Nanobody design against a Lotharella MPH2 domain protein

The target is a Lotharella protein containing a Maintenance of Photosystem II under High light 2 (MPH2) C-terminal domain, and the sequence used may be only one domain of it.

Target sequence: MAEHYVVQAVGKLLEISEEMESENLSTATETLFKPGPNGWVTPLVQTLSEMSTTAEQRQSCAALEKSLFQMCNAAESKNIEGMRTAYSSIYSSLYNWAAKTELEGTVHKMLI

The binder is a nanobody of 125 residues, starting from: EVQLVESGGGLVEAGGSLRLSCVASGLTSSILSMAWFRQVPGQEREFVSHIFLDIPSTYYADSVKGRFTISRDNAKNAMYLQMNELKPDDTAVYYCAAARYLYRGITRPERYAFWGQGTQVTVSS

The two are predicted to dock like this:
Amino acid sequence: MAEHYVVQAVGKLLEISEEMESENLSTATETLFKPGPNGWVTPLVQTLSEMSTTAEQRQSCAALEKSLFQMCNAAESKNIEGMRTAYSSIYSSLYNWAAKTELEGTVHKMLI
Amino acid sequence: EVQLVESGGGLVEAGGSLRLSCVASGLTSSILSMAWFRQVPGQEREFVSHIFLDIPSTYYADSVKGRFTISRDNAKNAMYLQMNELKPDDTAVYYCAAARYLYRGITRPERYAFWGQGTQVTVSS
């Protein structure tokens, strides 16, 4: 279900924010990448792609995938400003995918 | 690296309106969200409103819902607070704040890395 993966993704972004605020870039990279077949990123993108029913959702999912790739590249090159820019794009894309669905309210409440 | 400057405060009669502005400068591309807080002398800062800069998502304290509207103009690196139907209880120093990342508990001041110097709003009866 998309809810599980969206909630997990927001949780990972919350975890990454703590790591980036503490300037623990290697830990933030581990959270993002942890990587390999048991990571959270691949199943998120695959699930959201499969569950997209509108052009807006397909566009948001494509943007999400691109932003996650940009985050990974910035992390590998230790480009903190690139990671910050990608971070914002990841959340915006995820939010836009959930917009006008019941998940928008769920994402909204996770920040209170 | 990020500087925030508030303006628009002043004295207004109850029932009146004011519009606060906050202009950000410096490394503003690192800002995900901005917020307004307010503080009465001798009290802790109180959350007023929050806005994300790149998505249409806003939050309001219950005490201001329906009376205050937060907005942004990204081309000007600015955030605004339109305050209508002002009450004496709205009297405070209003602060602009900004954050780089998502945080649980966006109503908590410690989640915000950047702060302005504040602008006084006084609502007379």

The site is almost entirely helical and comprises three stretches of the target: Leu13 to Glu21, Glu81 to Asn96, and His108 to Ile112. The nanobody meets it with its three binding loops, CDR1, CDR2 and CDR3. Numbering is sequential along each chain and follows no antibody scheme. All structures here are models, and every effect on binding is computed rather than measured. Each mutant is made from the running best, initially the starting design, and replacements are always in the binder.

1. A colleague thinks that replacing Asp54 with Asn and Ala113 with Ser makes the nanobody bind more poorly than the starting design. Is that true? No, it is predicted to bind more strongly, and this mutant becomes the running best. In CDR3, Ala113 has no lasting contact, whereas the serine hydroxyl hydrogen-bonds to the target's Glu21. The binder's Tyr101 also gains contact with Glu21 and a hydrogen bond to the Met20 backbone. In CDR2, residue 54 loses its charge but still only grazes the target's Ser88 and Ser92. The new bonds are a plausible cause, though neither replacement is tested alone.

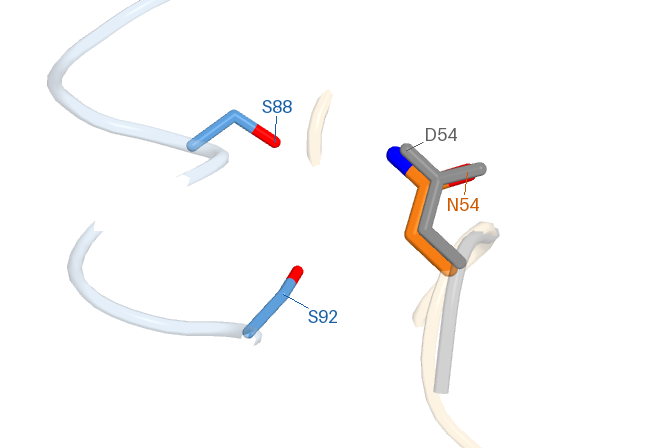
Asp54 to Asn beside the target's Ser88 and Ser92, with the old side chain gray, the new one orange and target residues blue. Dashes in these pictures mark polar contacts in a single prediction; the text follows the consensus of the predictions, so the two can differ.

2. Is complex formation favoured or disfavoured by Ile55 to Thr together with Leu102 to Asn? Strongly disfavoured, in the prediction. Leu102, in CDR3, sits among the target's Leu13, Leu14, Tyr87, Tyr91 and Leu111, with its backbone hydrogen-bonded to Ser17 and Tyr87. Asparagine merely brushes Tyr87 and Ser88. In CDR2, Ile55 lies against the target's Tyr91, Ser92 and Tyr95, while threonine touches Ser88 and Ser92 and leaves both rings. The binder shifts position, probably because polar side chains suit these hydrophobic surfaces poorly.

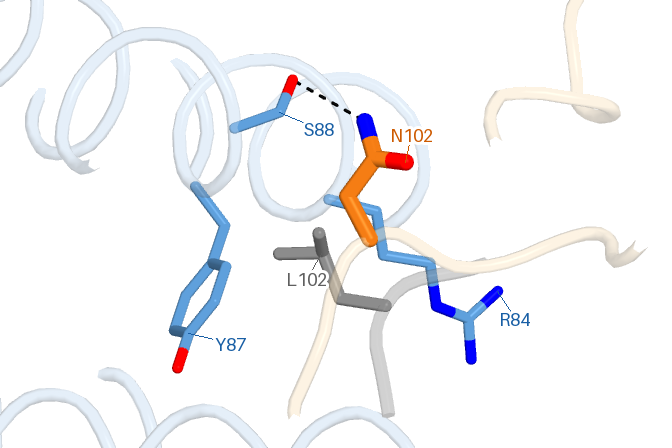
Leu102 to Asn, with the designs superimposed, near the target's Arg84, Tyr87 and Ser88.

3. Could you tell me how binding shifts, if at all, with Ile55 to Leu, Tyr101 to Ile and Arg104 to Phe? Predicted binding shifts far downward. No reliable complex emerges, so only the old contacts can guide us. In CDR3, Tyr101 spans the target's Ser17, Met20, Glu21, Arg84 and Tyr87 and hydrogen-bonds to Arg84, while Arg104 rests on Leu14 and hydrogen-bonds to the Met110 backbone. Neither new side chain can form such bonds, and leucine changes the shape at 55. Any of these could contribute.

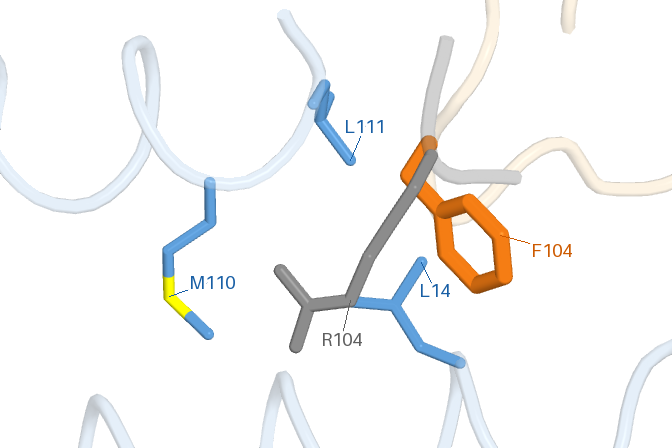
Arg104 to Phe, overlaid on the earlier design, with the target's Leu14, Met110 and Leu111.

4. In which direction do Ser29 to Asp and Tyr103 to Lys move affinity? Downward; it likely drops a great deal. In CDR3, Tyr103 leans on the target's Ser17 and hydrogen-bonds to Glu21. Lysine forms a salt bridge with Glu21 but gives up Ser17, and the binder's Tyr101 loses its bond to Met20. In CDR1, Ser29 skims the target's Glu81, whereas aspartate makes no lasting contact and may be repelled by that like charge.

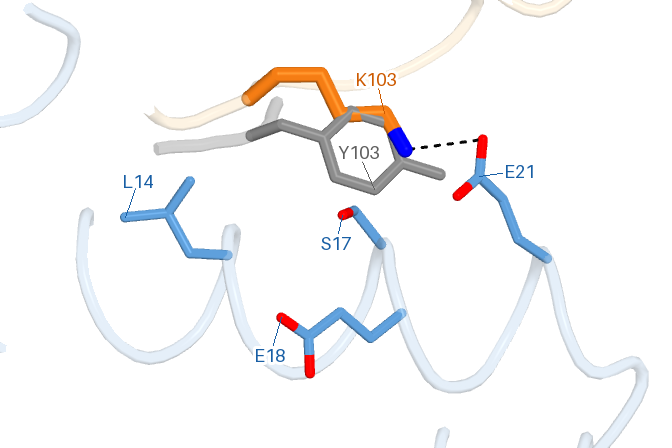
Tyr103 to Lys with the target's Leu14, Ser17, Glu18 and Glu21.

5. My colleague expects the mutant with Tyr59 to Phe and Ser113 to Asn to bind more poorly than the running best. Do you agree? Yes, it is predicted to bind far more poorly. Tyr59, in CDR2, hydrogen-bonds to the backbone and side chain of the target's His108. Phenylalanine still lies against His108 and Ile112 and adds Leu111, but has no hydroxyl for those bonds. Asn113 keeps the bond to Glu21. Elsewhere, the binder's Ser30 leaves Arg84 and Tyr101 loses its bond to Met20. The missing hydroxyl is a reasonable suspect, but the larger residue at 113 may also matter.

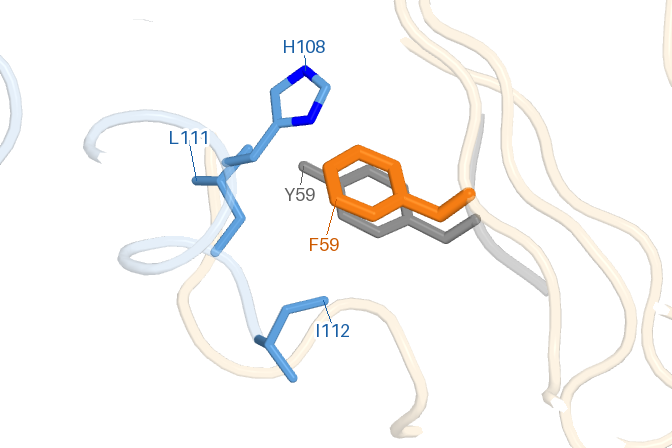
Tyr59 to Phe with the target's His108, Leu111 and Ile112.

6. Do Ser29 to Asn, Leu102 to Ser and Gly105 to Trp favour or disfavour the complex? They are predicted to disfavour it. Ser102 holds none of leucine's contacts, and Asn29 loses the light touch on the target's Glu81. Trp105, in CDR3, keeps glycine's backbone bond to the target's Leu111 and adds contact with Ser17, Glu18 and Glu21. As in mutant 2, a polar residue at 102 comes with a repositioned binder, which suggests that leucine anchors the loop.

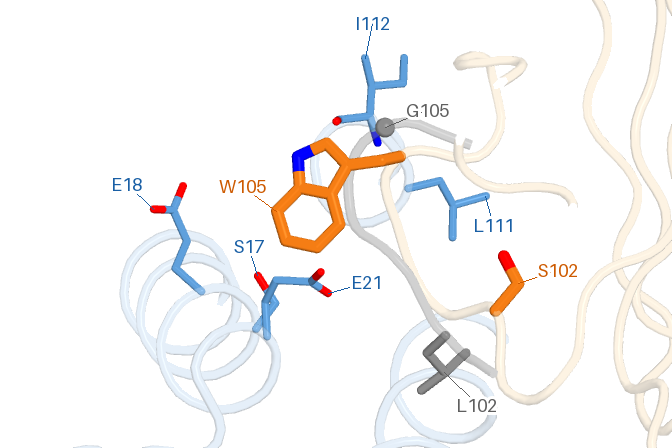
Leu102 to Ser and Gly105 to Trp, with the designs superimposed, beside the target's Ser17, Glu18, Glu21, Leu111 and Ile112.

7. How does binding shift, if at all, with Ser57 to Gly, Tyr59 to Phe and Tyr101 to Trp? It is expected to shift far downward, and the model cannot place the binder with confidence. Glycine removes the CDR2 side chain that touches the target's Tyr95, phenylalanine again removes the hydroxyl facing His108, and tryptophan may be too bulky between Met20 and Arg84. Their separate effects are unknown.

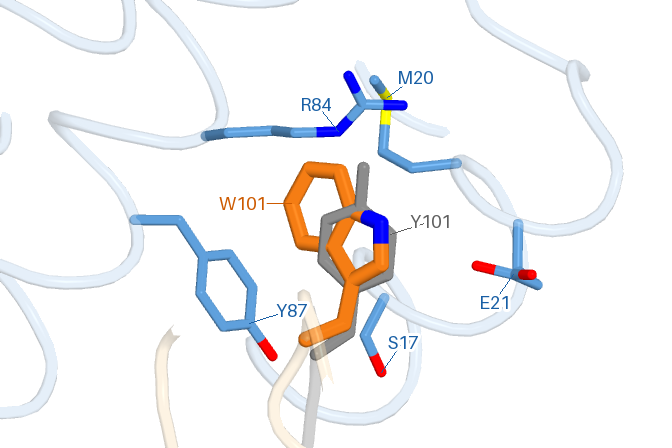
Tyr101 to Trp with the target's Ser17, Met20, Glu21, Arg84 and Tyr87.

8. Predict the direction in which Ser30 to Arg and Phe52 to Ala shift affinity. Downward; it likely falls steeply. Ser30, in CDR1, rests against the target's Arg84. Arginine gains a salt bridge with Glu81 but brings its positive charge close to Arg84. In CDR2, alanine loses Phe52's contacts with the target's Tyr91 and Leu111. New hydrogen bonds from the binder's Asn54 and Ser57 evidently fail to compensate. Repulsion, lost packing or both could be responsible.

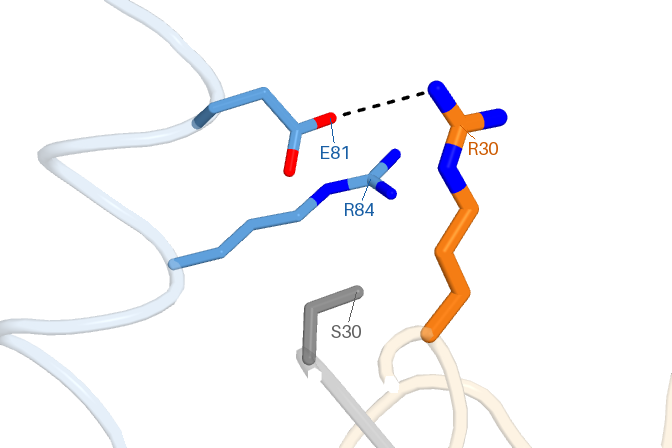
Ser30 to Arg with the target's Glu81 and Arg84.

9. Is it true, as my colleague thinks, that Tyr103 to Lys alone binds more poorly than the running best? Yes, the prediction agrees with your colleague. The salt bridge with the target's Glu21 forms again, but the ring's contact with Ser17 goes, as do the hydrogen bonds from the binder's Tyr59 to the His108 side chain and from Tyr101 to Met20. Here the charge pair apparently does not repay those losses. The drop is smaller than in mutant 4, suggesting that Asp29 carries a cost of its own.

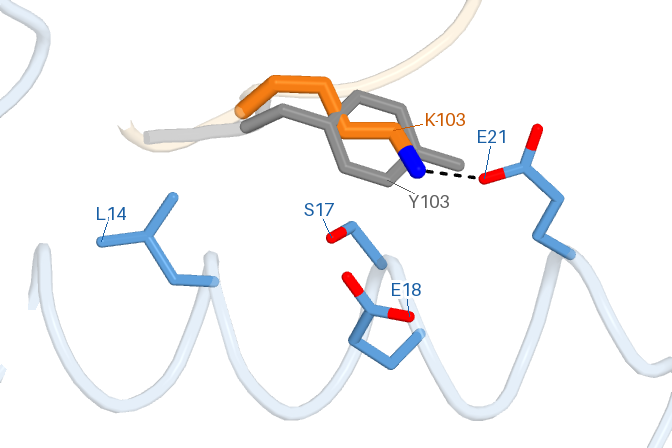
Tyr103 to Lys near the target's Leu14, Ser17, Glu18 and Glu21.

10. Is complex formation favoured or disfavoured by Phe52 to Tyr, Ala99 to Asn and Tyr103 to Lys together? Favoured, by prediction, and all three are carried into the new running best. Lys103 pairs with the target's Glu21, and the same hydrogen bonds disappear as in mutant 9. Tyr52 keeps the target's Tyr91 but not Leu111, and residue 99, in CDR3, has no stable target contact before or after. These contacts do not explain the gain. Since lysine alone fares worse, Tyr52, Asn99 or the combination must make the difference, perhaps by shaping the loops.

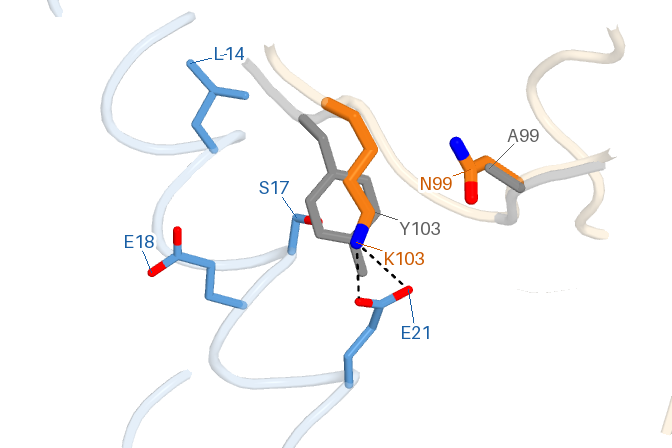
Tyr103 to Lys and Ala99 to Asn, with the target's Leu14, Ser17, Glu18 and Glu21.

11. Can you say how binding shifts with Leu27 to Arg, Leu32 to Tyr and Ser57 to Phe? It shifts far downward in the model. In CDR1, Arg27 turns a glancing contact with the target's Glu81 into a salt bridge, and Tyr32 reaches Tyr91 as well as Ser88. Phe57 trades the target's Tyr95 for His108. Meanwhile the binder's Tyr52 loses Tyr91, Tyr59 loses its packing against His108, and Leu102 loses Leu13. The larger side chains seem to gain contacts by displacing their neighbours.

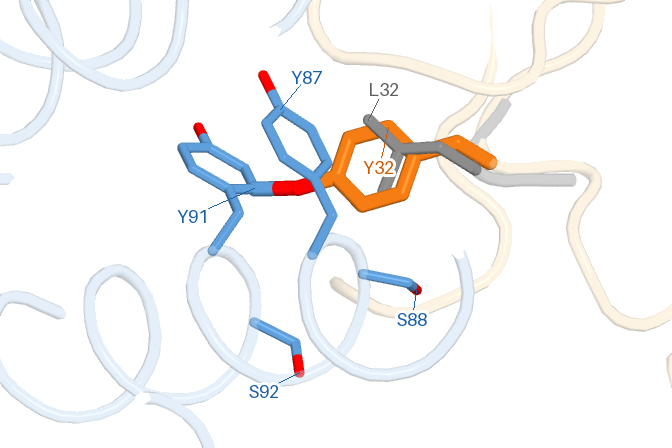
Leu32 to Tyr with the target's Tyr87, Ser88, Tyr91 and Ser92.

12. Which way do Ser30 to Asn, Tyr101 to Phe and Ser113 to Ala move affinity? Downward; it likely drops. Asn30 stays against the target's Arg84 and adds a hydrogen bond to Thr85. Phe101 covers the same surface as tyrosine but loses the bond to Arg84, and Ala113 loses the bond to Glu21. The two hydroxyls probably matter, although their contributions cannot be separated.

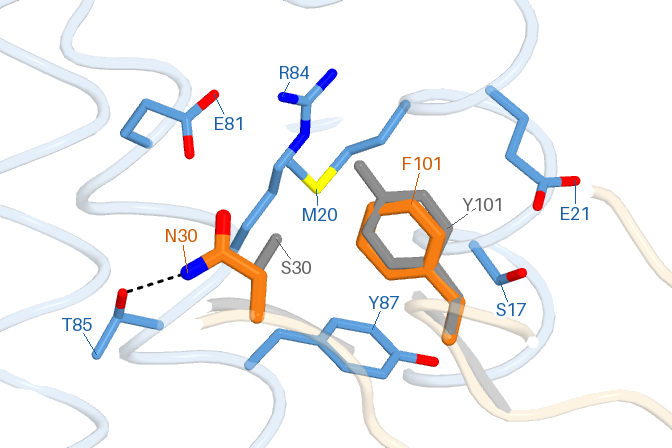
Tyr101 to Phe and Ser30 to Asn, with target residues including Met20, Glu21, Arg84, Thr85 and Tyr87.

13. My colleague suspects that Tyr52 to Ser with Pro56 to Val binds more poorly than the running best. What is your opinion? No, predicted binding is comparable, and the running best stays. Ser52 gives up the target's Tyr91, while residue 56, in CDR2, only brushes Tyr95 as either proline or valine. New contacts may compensate: the binder's Asn54 bonds to the Ser88 backbone, Lys103 reaches Ser17 and Ile106 meets Leu111. A ring at 52 thus appears dispensable here, which points suspicion in mutant 8 toward Arg30.

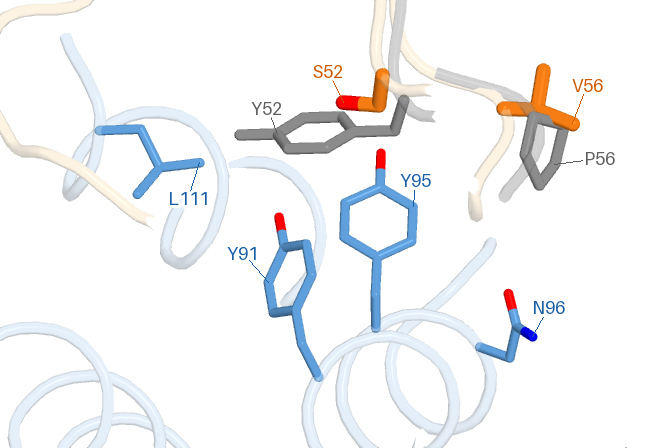
Tyr52 to Ser and Pro56 to Val, with the target's Tyr91, Tyr95, Asn96 and Leu111.

14. Does Ile55 to Tyr favour or disfavour complex formation? It is predicted to disfavour it strongly. Tyrosine meets the same target residues as isoleucine, Tyr91, Ser92 and Tyr95, yet the binder's Leu102 loses Leu13. So small a contact change hardly explains the drop. One possibility is that the long, flat ring fits less closely than isoleucine's compact branches and disturbs how the binder sits.

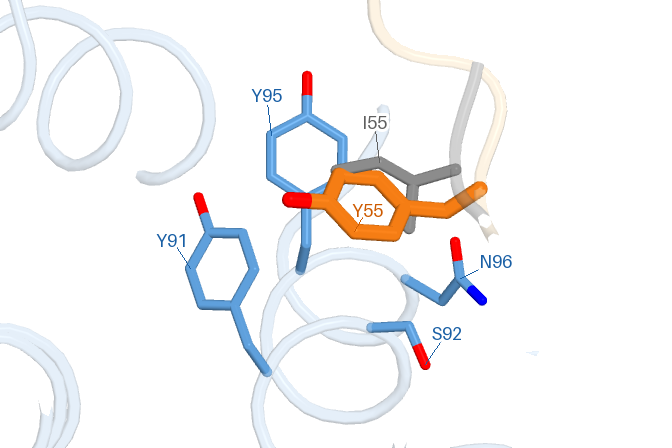
Ile55 to Tyr with the target's Tyr91, Ser92, Tyr95 and Asn96.

15. Would you tell me how binding shifts, if at all, with Arg100 to Phe? Predicted binding shifts upward, and this mutant becomes the running best. Arg100, in CDR3, lies against the target's Arg84, placing like charges together. Phenylalanine keeps the contact without the charge, and the binder's Ser30 gains a hydrogen bond to Glu81. Relief of repulsion is the likely reason, and an aromatic face is also a good partner for arginine.

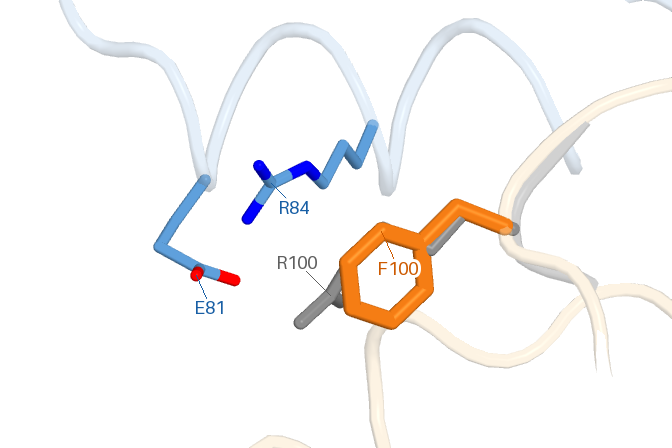
Arg100 to Phe with the target's Glu81 and Arg84.

16. Predict the direction in which Asn99 to Val and Lys103 to Leu shift affinity. Downward; it likely falls sharply, and no dependable binding arrangement is found. Leucine can offer the target's Glu21 neither lysine's salt bridge nor the earlier tyrosine's hydrogen bond. Asn99 has no stable target contact to lose, so any effect of valine is probably indirect, through the shape of CDR3.

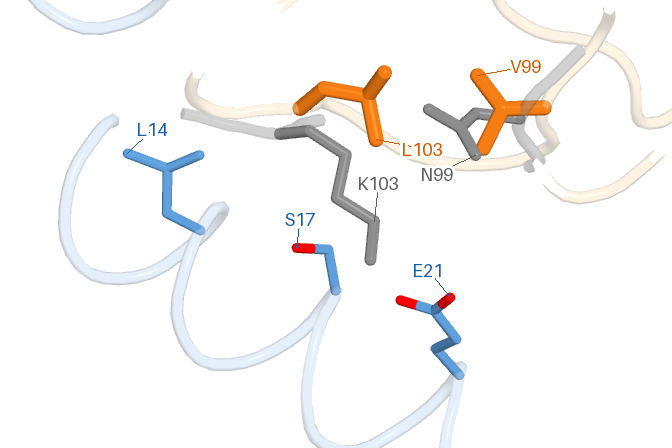
Lys103 to Leu and Asn99 to Val, with the target's Leu14, Ser17 and Glu21.

17. Is my colleague right that Arg104 to Met binds more poorly than the running best? Yes, it is predicted to bind more weakly. Arginine both rests on the target's Leu14 and hydrogen-bonds to the Met110 backbone. Methionine only grazes Leu14, Met110 and Leu111, and the binder's Ser30 loses its bond to Glu81. Despite its hydrophobic neighbours, this position seems to need a long side chain ending in a hydrogen-bond donor.

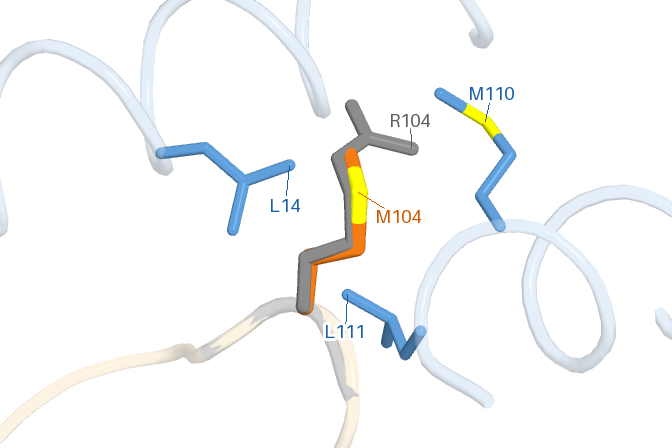
Arg104 to Met with the target's Leu14, Met110 and Leu111.

18. Is the complex favoured or disfavoured by Ile55 to Pro, Tyr101 to Phe and Lys103 to Pro? Heavily disfavoured, in the prediction, with the binder's placement left uncertain. The replacements remove isoleucine's fit against the target's Tyr91 and Tyr95, the hydroxyl that bonds to Arg84 and the charge that pairs with Glu21. The prolines may also distort CDR2 and CDR3, so no single cause stands out.

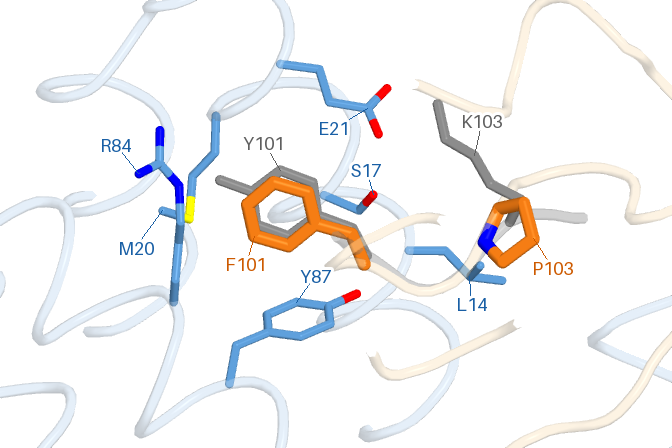
Tyr101 to Phe and Lys103 to Pro, with target residues including Ser17, Met20, Glu21, Arg84 and Tyr87.

19. How does binding shift, if at all, with Phe100 to Lys and Arg104 to Leu? It is predicted to shift far downward. Lys100 puts a positive charge back beside the target's Arg84. Leu104, like methionine, makes only faint contact with Leu14, Met110 and Leu111 and lacks the bond to the Met110 backbone. The binder's Ser30 again loses Glu81. Mutants 15 and 17 suggest that both replacements contribute.

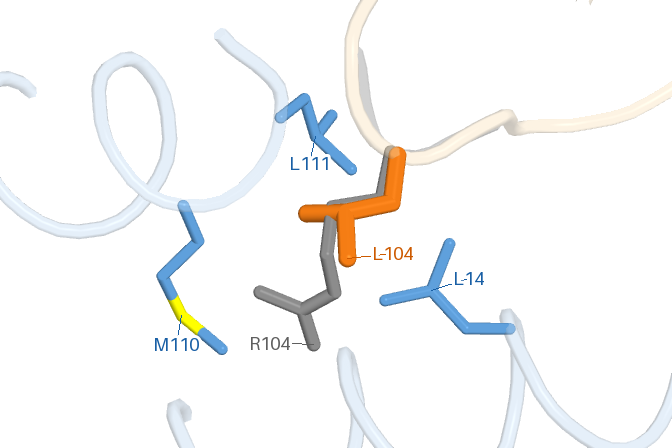
Arg104 to Leu with the target's Leu14, Met110 and Leu111.

The best design overall is mutant 15, which carries Phe52 to Tyr, Asp54 to Asn, Ala99 to Asn, Arg100 to Phe, Tyr103 to Lys and Ala113 to Ser. It is predicted to bind far better than the starting design, and its interface is modelled with confidence.

Its sequence is: EVQLVESGGGLVEAGGSLRLSCVASGLTSSILSMAWFRQVPGQEREFVSHIYLNIPSTYYADSVKGRFTISRDNAKNAMYLQMNELKPDDTAVYYCAANFYLKRGITRPERYSFWGQGTQVTVSS

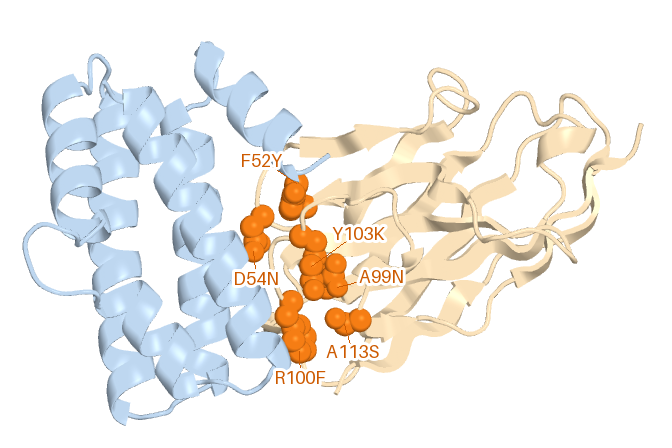
The whole final complex, with the target pale blue, the binder pale orange and the side chains that differ from the start as orange spheres.

What does this target want from a binder? The predictions favour a hydrophobic core, with the binder's Leu102 among the target's Leu13, Tyr87, Tyr91 and Leu111, and a compact Ile55 against Tyr91 and Tyr95. Around it they favour an uncharged ring at binder position 100 against the target's Arg84, Tyr101 hydrogen-bonded to that arginine, and Arg104 reaching the Met110 backbone. The target's Glu21 is best met by polar partners, here Ser113 and Lys103, although lysine is favoured only alongside Tyr52 and Asn99. The binder's Tyr59 lies against His108 and Ile112, and the backbone of Gly105 and Ile106 bonds to the target's Leu111 and Ile112 segment. Positions 52 and 56 appear more tolerant.

The direct evidence is against tyrosine at 55, methionine at 104 and a positive charge at 100. Less certainly, since the replacements come in groups, the predictions discourage polar residues at 102, arginine at 30, aspartate at 29, added bulk at 32 and 57, and removal of the hydroxyls at 59, 101 and 113. A new salt bridge alone is a poor guide to predicted binding, because it can come at the expense of the contacts around it.